Designing a nanobody against the VlmS carrier domain

The target is a carrier domain of VlmS, a nonribosomal peptide synthetase from the fungus Lecanicillium sp. The binder is a nanobody of 119 residues, with both chains numbered sequentially rather than by an antibody scheme.

Target sequence: SSMSTVEQELRQIWSKVLDVPLRSVTYSANFFSLGGDSITAMQVVSACRARGIIVTVRKVLDCQTIPQLALAAESQA

Starting nanobody: QVQLVESGGGLVQAGGTLKLSCAASGSISSLHRVAWYRQAPGKQRELVASININGIIFYADSVKGRFTISKDNAENTLYLRMNSLKPEDTAVYYCKATLFRGLVRYDYWGQGTQVTVSS

Folding the sequences together gives this model.
């Protein structure tokens, strides 16, 4: 895989928070289509912080794919 | 505490249909996510289908188009209608529910019901 480290961490976080197989969290997978919502977005923010990744709930909800969210997380560093 | 009891499993010929039920001990409408999982002998437990509190449904690729998940809030029951069954669908099927209290996640599992699909 050519995924960045942040993208790999986010895939793991989404898989755990949304309770879907890691293989289902593809580059094109949509957060909401995987069952994401405001409650799980808050869980993603919390799990991200534990791994040193800083994102807001708004960014999780607005950046609906892993690459989009990873880009947003990197721009805030 | 949420208790879940599955029923409706059994032996069916390939191509057949079964409908599984999962009765919940509380209000199913308050559960953040309800789901069906399955575990075949010697394999890891895998997600089959889920419905979240906002009505968003997910299906595993292996069952999409053949299985239909639904819930009945008045009956506090989750269903899985399985059409066009294949031998590879043979597994113990489990009901799972997720409840959030604030940011704390609680997961509850049923005991499972066996589905066997003969060729």
């Amino acid at each position: 895989s050519s995924m960045s480290t942040v993208e790999q961490e986010l895939r793991q976080i989404w898989s755990k928070v949304l309770d879907v197989p890691l293989r289902s969290v593809t580059y094109s997978a949509n957060f909401f289509s995987l069952g994401g919502d405001s409650i799980t977005a808050m869980q993603v923010v919390s799990a991200c912080r534990a791994r040193g990744i800083i994102v807001t709930v708004r960014k999780v909800l607005d950046c609906q794919t892993i690459p989009q969210l990873a880009l947003a997380a990197e721009s805030q560093a | 505490q949420v208790q879940l009891v599955e029923s409706g499993g059994g032996l069916v010929q390939a191509g057949g249909t079964l409908k599984l039920s999962c009765a919940a001990s509380g209000s199913i409408s308050s559960l953040h996510r309800v789901a069906w999982y399955r575990q075949a002998p010697g394999k890891q437990r895998e997600l089959v289908a889920s419905i979240n509190i906002n009505g968003i449904i997910f299906y595993a690729d292996s069952v999409k188009g053949r299985f239909t998940i639904s819930k009945d809030n008045a009956e506090n029951t989750l269903y899985l209608r399985m059409n066009s069954l294949k031998p590879e669908d043979t597994a113990v099927y489990y009901c799972k529910a997720t409840l959030f209290r604030g940011l704390v996640r609680y997961d509850y599992w049923g005991q499972g019901t066996q589905v066997t699909v003969s060729s």

The site spans helices and loops of the target. Asp19 lies in a loop just after helical Lys16, Val17 and Leu18. Leu34 leads into another loop, Gly35 to Asp37, followed by a helical face bearing Ile39, Met42 and Gln43. All structures and outcomes here are model predictions, with no experimental test behind them.

At the start, the nanobody's Arg33, Tyr37, Lys96 and Arg105 gather around target Asp19. Its CDR2 loop lies against Leu34 and Gly35, while CDR3 reaches the helical face. Each variant is compared with the baseline, the best design up to that point. Mutations are always in the nanobody.

What does Ile56Val do in CDR2? Prediction: it comes out ahead and becomes the baseline. Valine rests on target Gly35 as isoleucine did, with one carbon fewer. Nearby, binder Phe58 leaves target Leu34 and lies against Pro21 and Ser24. The smaller side chain may fit the glycine loop more easily, but the contacts show no obvious gain.

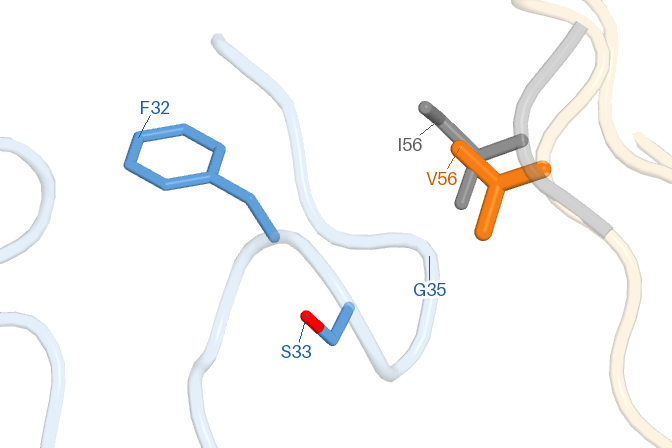
Ile56Val beside target Phe32, Ser33 and Gly35, with the old side chain in gray, the new one in orange and target residues in blue. Dashes in these pictures mark polar contacts in a single prediction; the text counts only contacts that most of the models share.

How does Asn52His fare in the same loop? Prediction: it ranks worse. Histidine keeps asparagine's hydrogen bond to the backbone of target Gly35, adds one to Asp37 and packs against both residues, while binder Leu47 loses touch with target Val20. Accommodating the ring may shift the nanobody, so extra local contacts need not improve the whole.

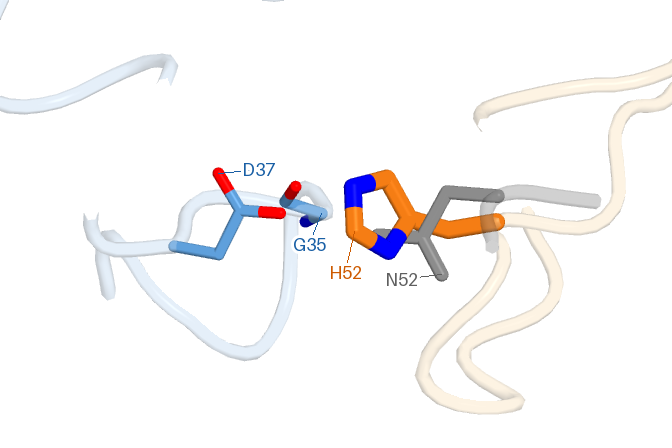
Asn52His with target Gly35 and Asp37.

What about Val56Leu/Phe100Leu, in CDR2 and CDR3? Prediction: the variant falls far behind, with no reliable placement on the target. Val56 sat on target Gly35, and Phe100 covered Ile39 and Gln43. Leucine changes the branching at one position and removes a flat aromatic face at the other, and either could be responsible.

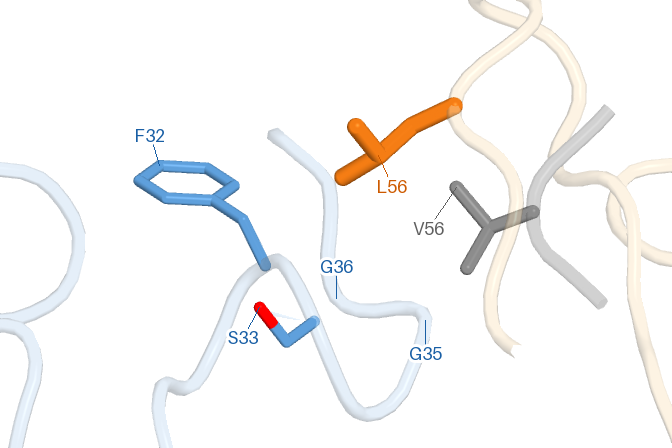
Val56Leu with target Phe32, Ser33, Gly35 and Gly36.

What follows from Phe58Gly in CDR2? Prediction: modelled binding is sharply reduced, and the complex becomes uncertain. Glycine has nothing to replace the ring that lay against target Pro21 and Ser24. It probably leaves a gap and may also loosen the nanobody's backbone.

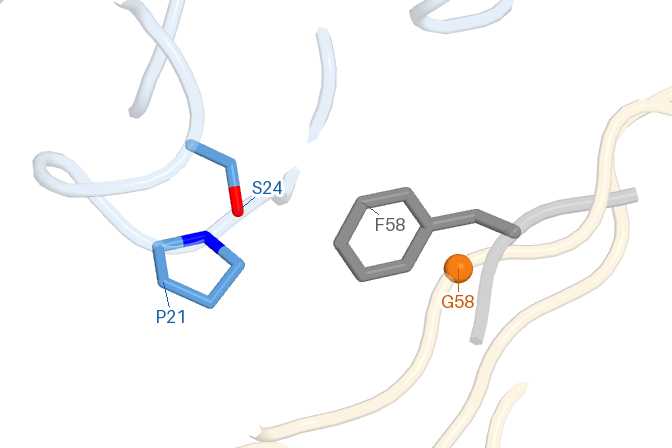
Phe58Gly with target Pro21 and Ser24.

How does the CDR3 pair Lys96Asn/Leu103Ser compare? Prediction: it is far inferior by the score and has no dependable binding mode. Lys96 formed a salt bridge with target Asp19, while Leu103 packed against Met42 and hydrogen-bonded to Gln43 through its backbone. A positive charge and a hydrophobic side chain disappear together, so their costs cannot be separated.

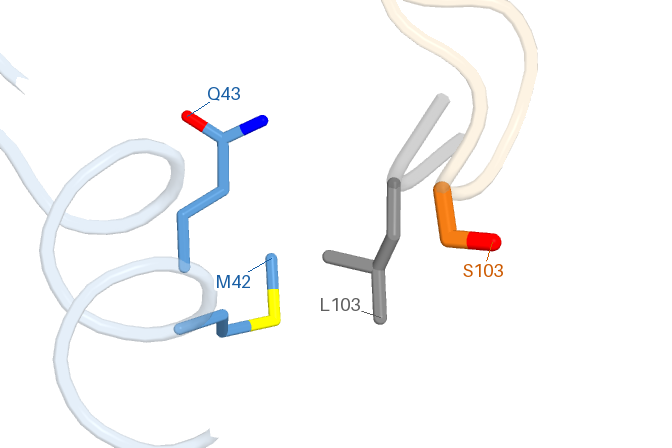
Leu103Ser with target Met42 and Gln43.

What does Lys96His do? Prediction: it comes out behind. Histidine, shorter and mostly neutral, only grazes target Asp19, so the salt bridge is gone. Binder Asp107 also ends up near Asp19, suggesting that lysine both attracts the target's carboxylate and offsets a negative neighbor.

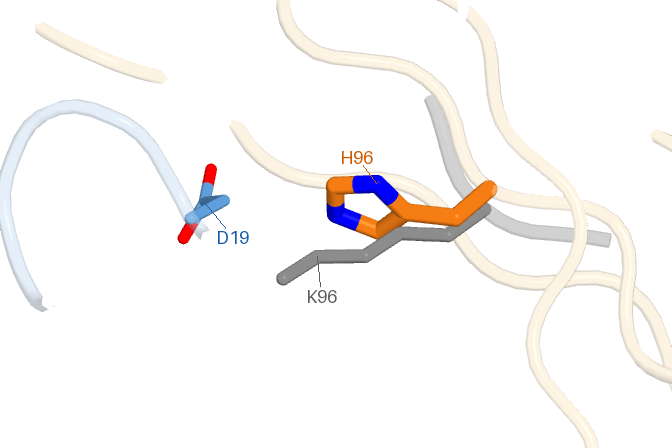
Lys96His with target Asp19.

Where does Val56Pro/Phe58Leu land? Prediction: it is roughly level, and the baseline stays. Proline still rests on target Gly35, and Leu58 meets Leu34 instead of Pro21 and Ser24. Binder Asn52 trades its hydrogen bond to Gly35 for packing, and Leu47 loses target Val20. The gains and losses may cancel.

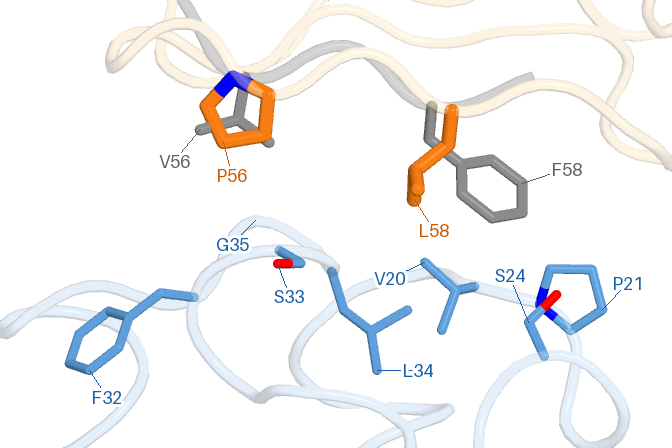
Val56Pro/Phe58Leu with target Val20, Pro21, Ser24, Leu34 and Gly35.

What is the effect of Asn52Val/Phe100Tyr? Prediction: the pair ranks better, and both mutations are carried forward. Valine gives up the hydrogen bond to target Gly35 and makes only faint contact there. Tyrosine packs on Ile39 and Gln43 as phenylalanine did. The contacts do not explain the gain or assign it to either mutation, but the Asn52 hydrogen bond appears dispensable.

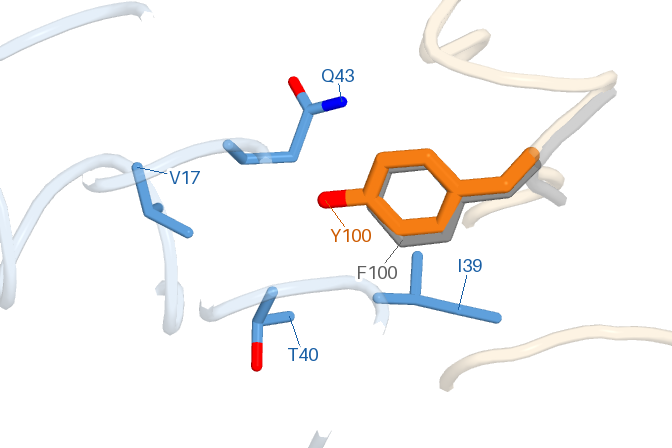
Phe100Tyr with target Val17, Ile39, Thr40 and Gln43.

And Tyr100Lys? Prediction: it ranks much worse, and the model cannot place the nanobody with confidence. A flexible, charged chain replaces the ring over target Ile39 and Gln43. It is probably a poor cover for the hydrophobic isoleucine.

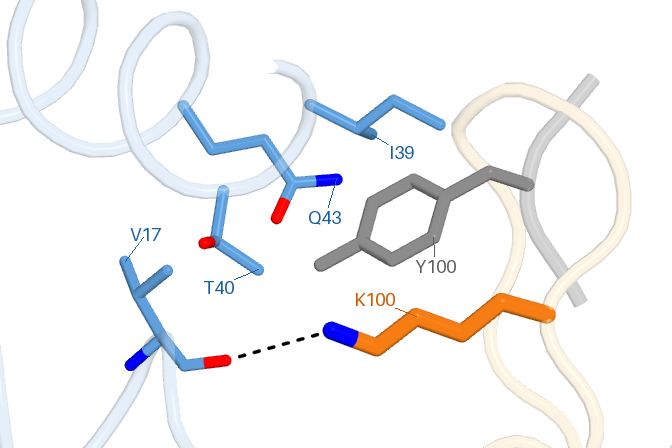
Tyr100Lys with target Val17, Ile39, Thr40 and Gln43.

What happens with Arg33Lys in CDR1? Prediction: computed binding is reduced. Arginine packed against target Asp19, formed a salt bridge with it and hydrogen-bonded to its backbone. Lysine bonds to the backbone of Leu18 and Asp19 but loses the packing and the salt bridge, which plausibly accounts for the drop.

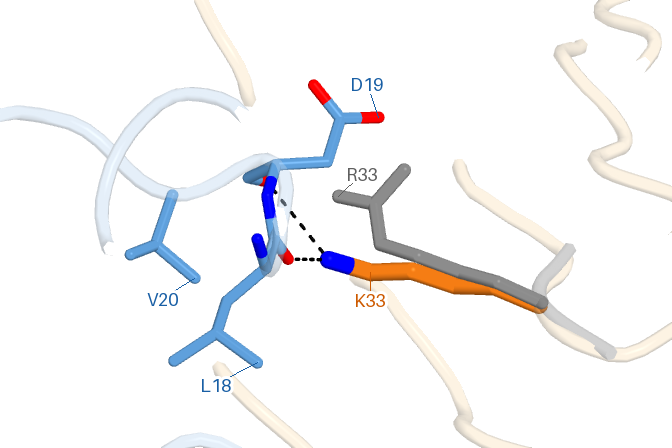
Arg33Lys with target Leu18, Asp19 and Val20.

How does Arg33Lys/Thr98Ile, spanning CDR1 and CDR3, perform? Prediction: it is superior by the score and becomes the baseline. Thr98 hardly reached target Asp19, whereas Ile98 packs against it. Lys33 bonds to the backbone of Leu18 and Asp19 and now packs on Asp19 too, and binder Leu47 gains contact with target Pro21. Since Arg33Lys alone ranked worse, Thr98Ile makes the difference here, perhaps by filling space around the aspartate.

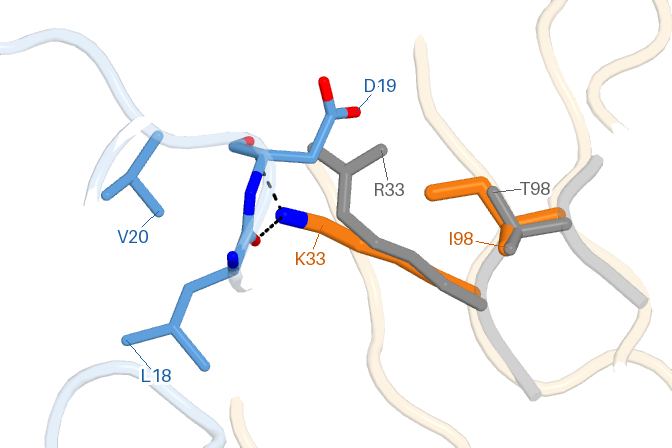
Arg33Lys/Thr98Ile with target Leu18, Asp19 and Val20.

What comes of Val56Thr/Leu103Ile? Prediction: the pair is expected to destabilize the complex. Threonine keeps valine's contact with target Gly35 but brings a polar hydroxyl. Isoleucine retains the backbone hydrogen bond to Gln43 and loses leucine's packing on Met42. That loss is a plausible cause, though neither mutation is tried alone.

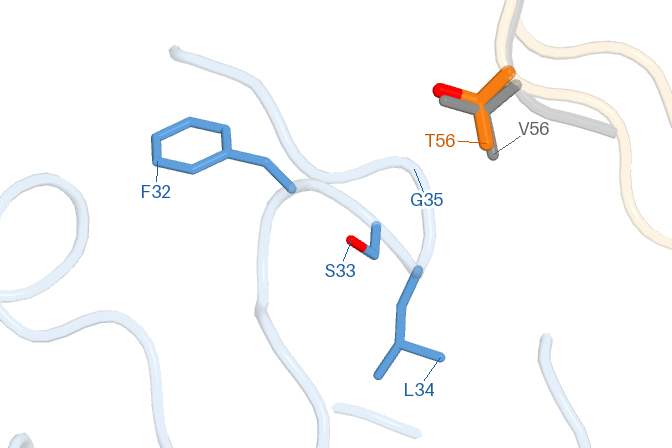
Val56Thr with target Phe32, Ser33, Leu34 and Gly35.

How does Lys33Leu score? Prediction: it comes out far behind, without a trustworthy docked structure. Leucine's side chain cannot supply lysine's hydrogen bonds to the backbone of target Leu18 and Asp19. It also removes a positive charge beside an acidic residue.

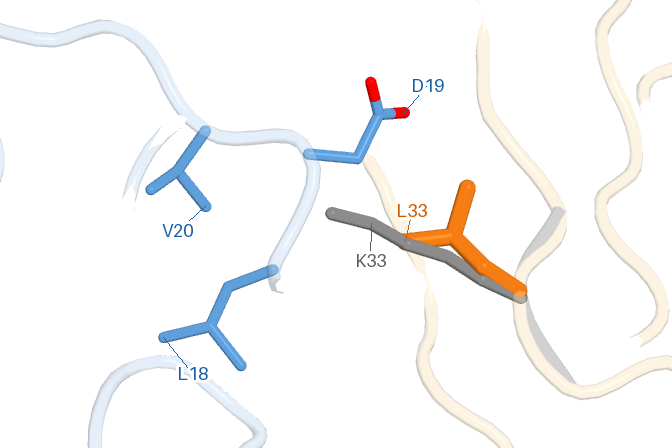
Lys33Leu, laid onto the earlier design's pose, with target Leu18, Asp19 and Val20.

What do the CDR3 mutations Leu103Phe/Arg105Gly bring? Prediction: modelled binding drops steeply, and no convincing complex forms. Arg105 hydrogen-bonded to the backbone of target Lys16 and Val17 and formed a salt bridge with Asp19, a role glycine cannot fill. Phenylalanine might also crowd Met42, where Leu103 packed, so the blame remains open.

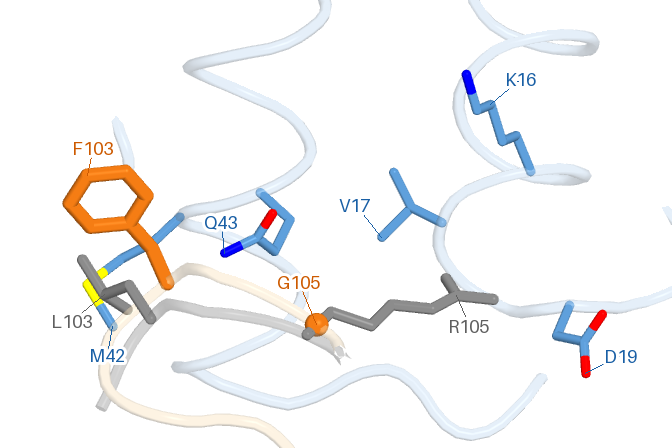
Leu103Phe/Arg105Gly with target Lys16, Val17, Asp19, Met42 and Gln43.

What about Phe58Leu/Gly102Ser, in CDR2 and CDR3? Prediction: computed binding is improved, and both mutations join the baseline. Leu58 moves from target Pro21 and Ser24 to Leu34, a natural hydrophobic partner. Neither glycine nor serine at 102 touches the target consistently, though serine might steady the loop. Phe58Leu was only level when paired with Val56Pro, so it cannot take sole credit.

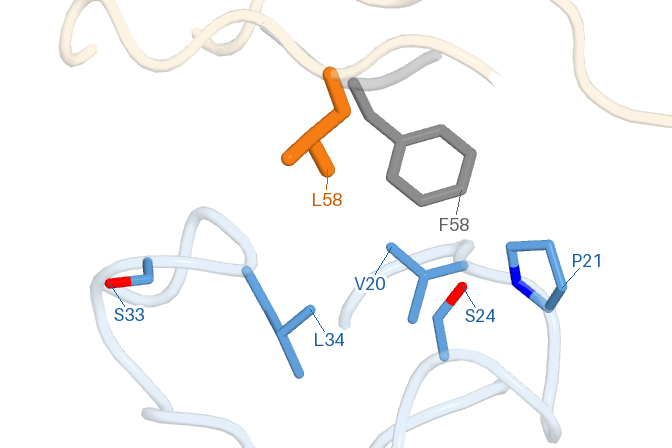
Phe58Leu with target Val20, Pro21, Ser24, Ser33 and Leu34.

How does His32Lys/Asn54Asp, in CDR1 and CDR2, turn out? Prediction: it ranks far worse, with the nanobody's position unresolved. His32 hydrogen-bonded to target Asp37, and Asn54 to the backbone of Gly36. Lysine may have the wrong reach despite its complementary charge, while aspartate lacks asparagine's hydrogen bond donor and brings negative charge near Asp37.

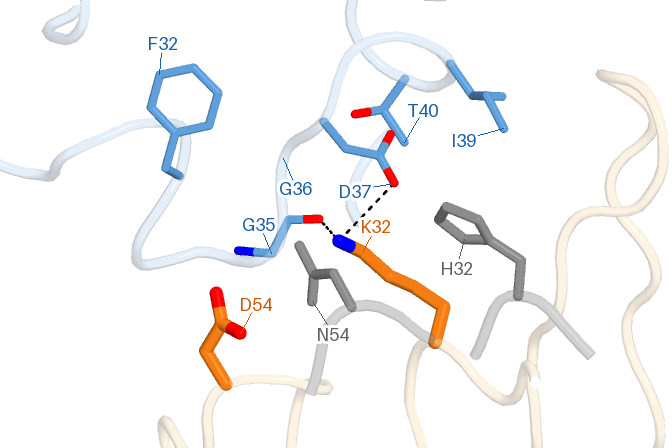
His32Lys/Asn54Asp with target Gly35, Gly36, Asp37 and Ile39.

And His32Arg/Asn54Tyr at the same positions? Prediction: this pair is greatly inferior by the score and also lacks a credible binding mode. Both replacements are larger than the residues that bonded to target Asp37 and Gly36. The loop may require compact partners, although neither position is changed on its own.

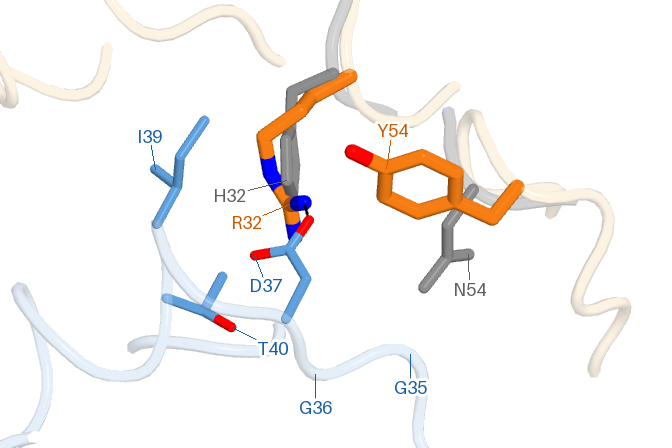
His32Arg/Asn54Tyr with target Gly35, Gly36, Asp37 and Ile39.

What does Lys33Tyr do? Prediction: it is expected to destabilize the complex severely, leaving no well-defined arrangement. Tyrosine can donate a hydrogen bond, but its rigid, neutral ring seems unable to take lysine's place against target Leu18 and Asp19. Together with the leucine result, this points to a need for a flexible, positive side chain.

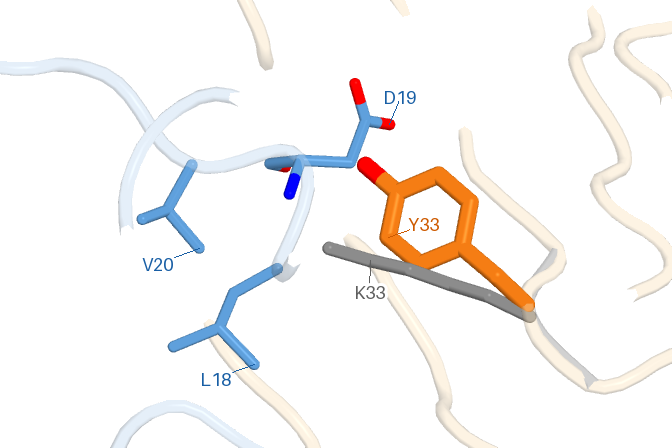
Lys33Tyr, laid onto the earlier design's pose, with target Leu18, Asp19 and Val20.

How does Tyr100His compare? Prediction: it falls far behind. Histidine still packs on target Ile39, but hydrogen-bonds to Gln43 where tyrosine packed against it. The smaller, more polar ring may cover the helix less well, though this modest change in contacts hardly explains so large a drop.

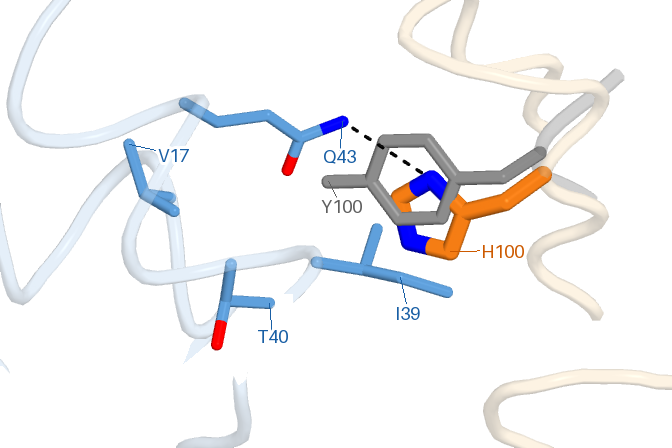
Tyr100His with target Val17, Ile39, Thr40 and Gln43.

The best design overall carries Arg33Lys/Asn52Val/Ile56Val/Phe58Leu/Thr98Ile/Phe100Tyr/Gly102Ser. It ranks far better than the start, and its interface is predicted with confidence.

Final nanobody: QVQLVESGGGLVQAGGTLKLSCAASGSISSLHKVAWYRQAPGKQRELVASIVINGVILYADSVKGRFTISKDNAENTLYLRMNSLKPEDTAVYYCKAILYRSLVRYDYWGQGTQVTVSS

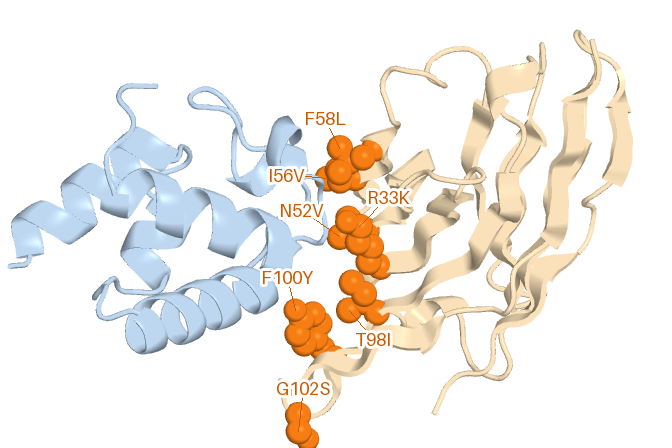
The final complex, with the target in pale blue, the nanobody in pale orange and side chains that differ from the start as orange spheres.

The predictions favor a binder that surrounds target Asp19. Lys96 and Arg105 supply salt bridges, Tyr37 a hydrogen bond and Ile98 close packing. Position 33 prefers a long, positive side chain, with lysine coming out ahead only alongside Ile98. Variants that remove a positive charge at 33, 96 or 105 all rank worse.

On the target's helical face, the predictions favor tyrosine or phenylalanine at binder position 100, over Ile39 and Gln43, and leucine at 103, against Met42. Lysine and histidine at 100 are best avoided. Along target Leu34 to Asp37, they favor valines at 52 and 56 beside Gly35, leucine at 58 against Leu34, and His32 and Asn54 as hydrogen bond partners for Asp37 and Gly36, though much of that evidence comes from paired mutations. They weigh against histidine at 52, glycine at 58, and enlarging or charging positions 32 and 54 together.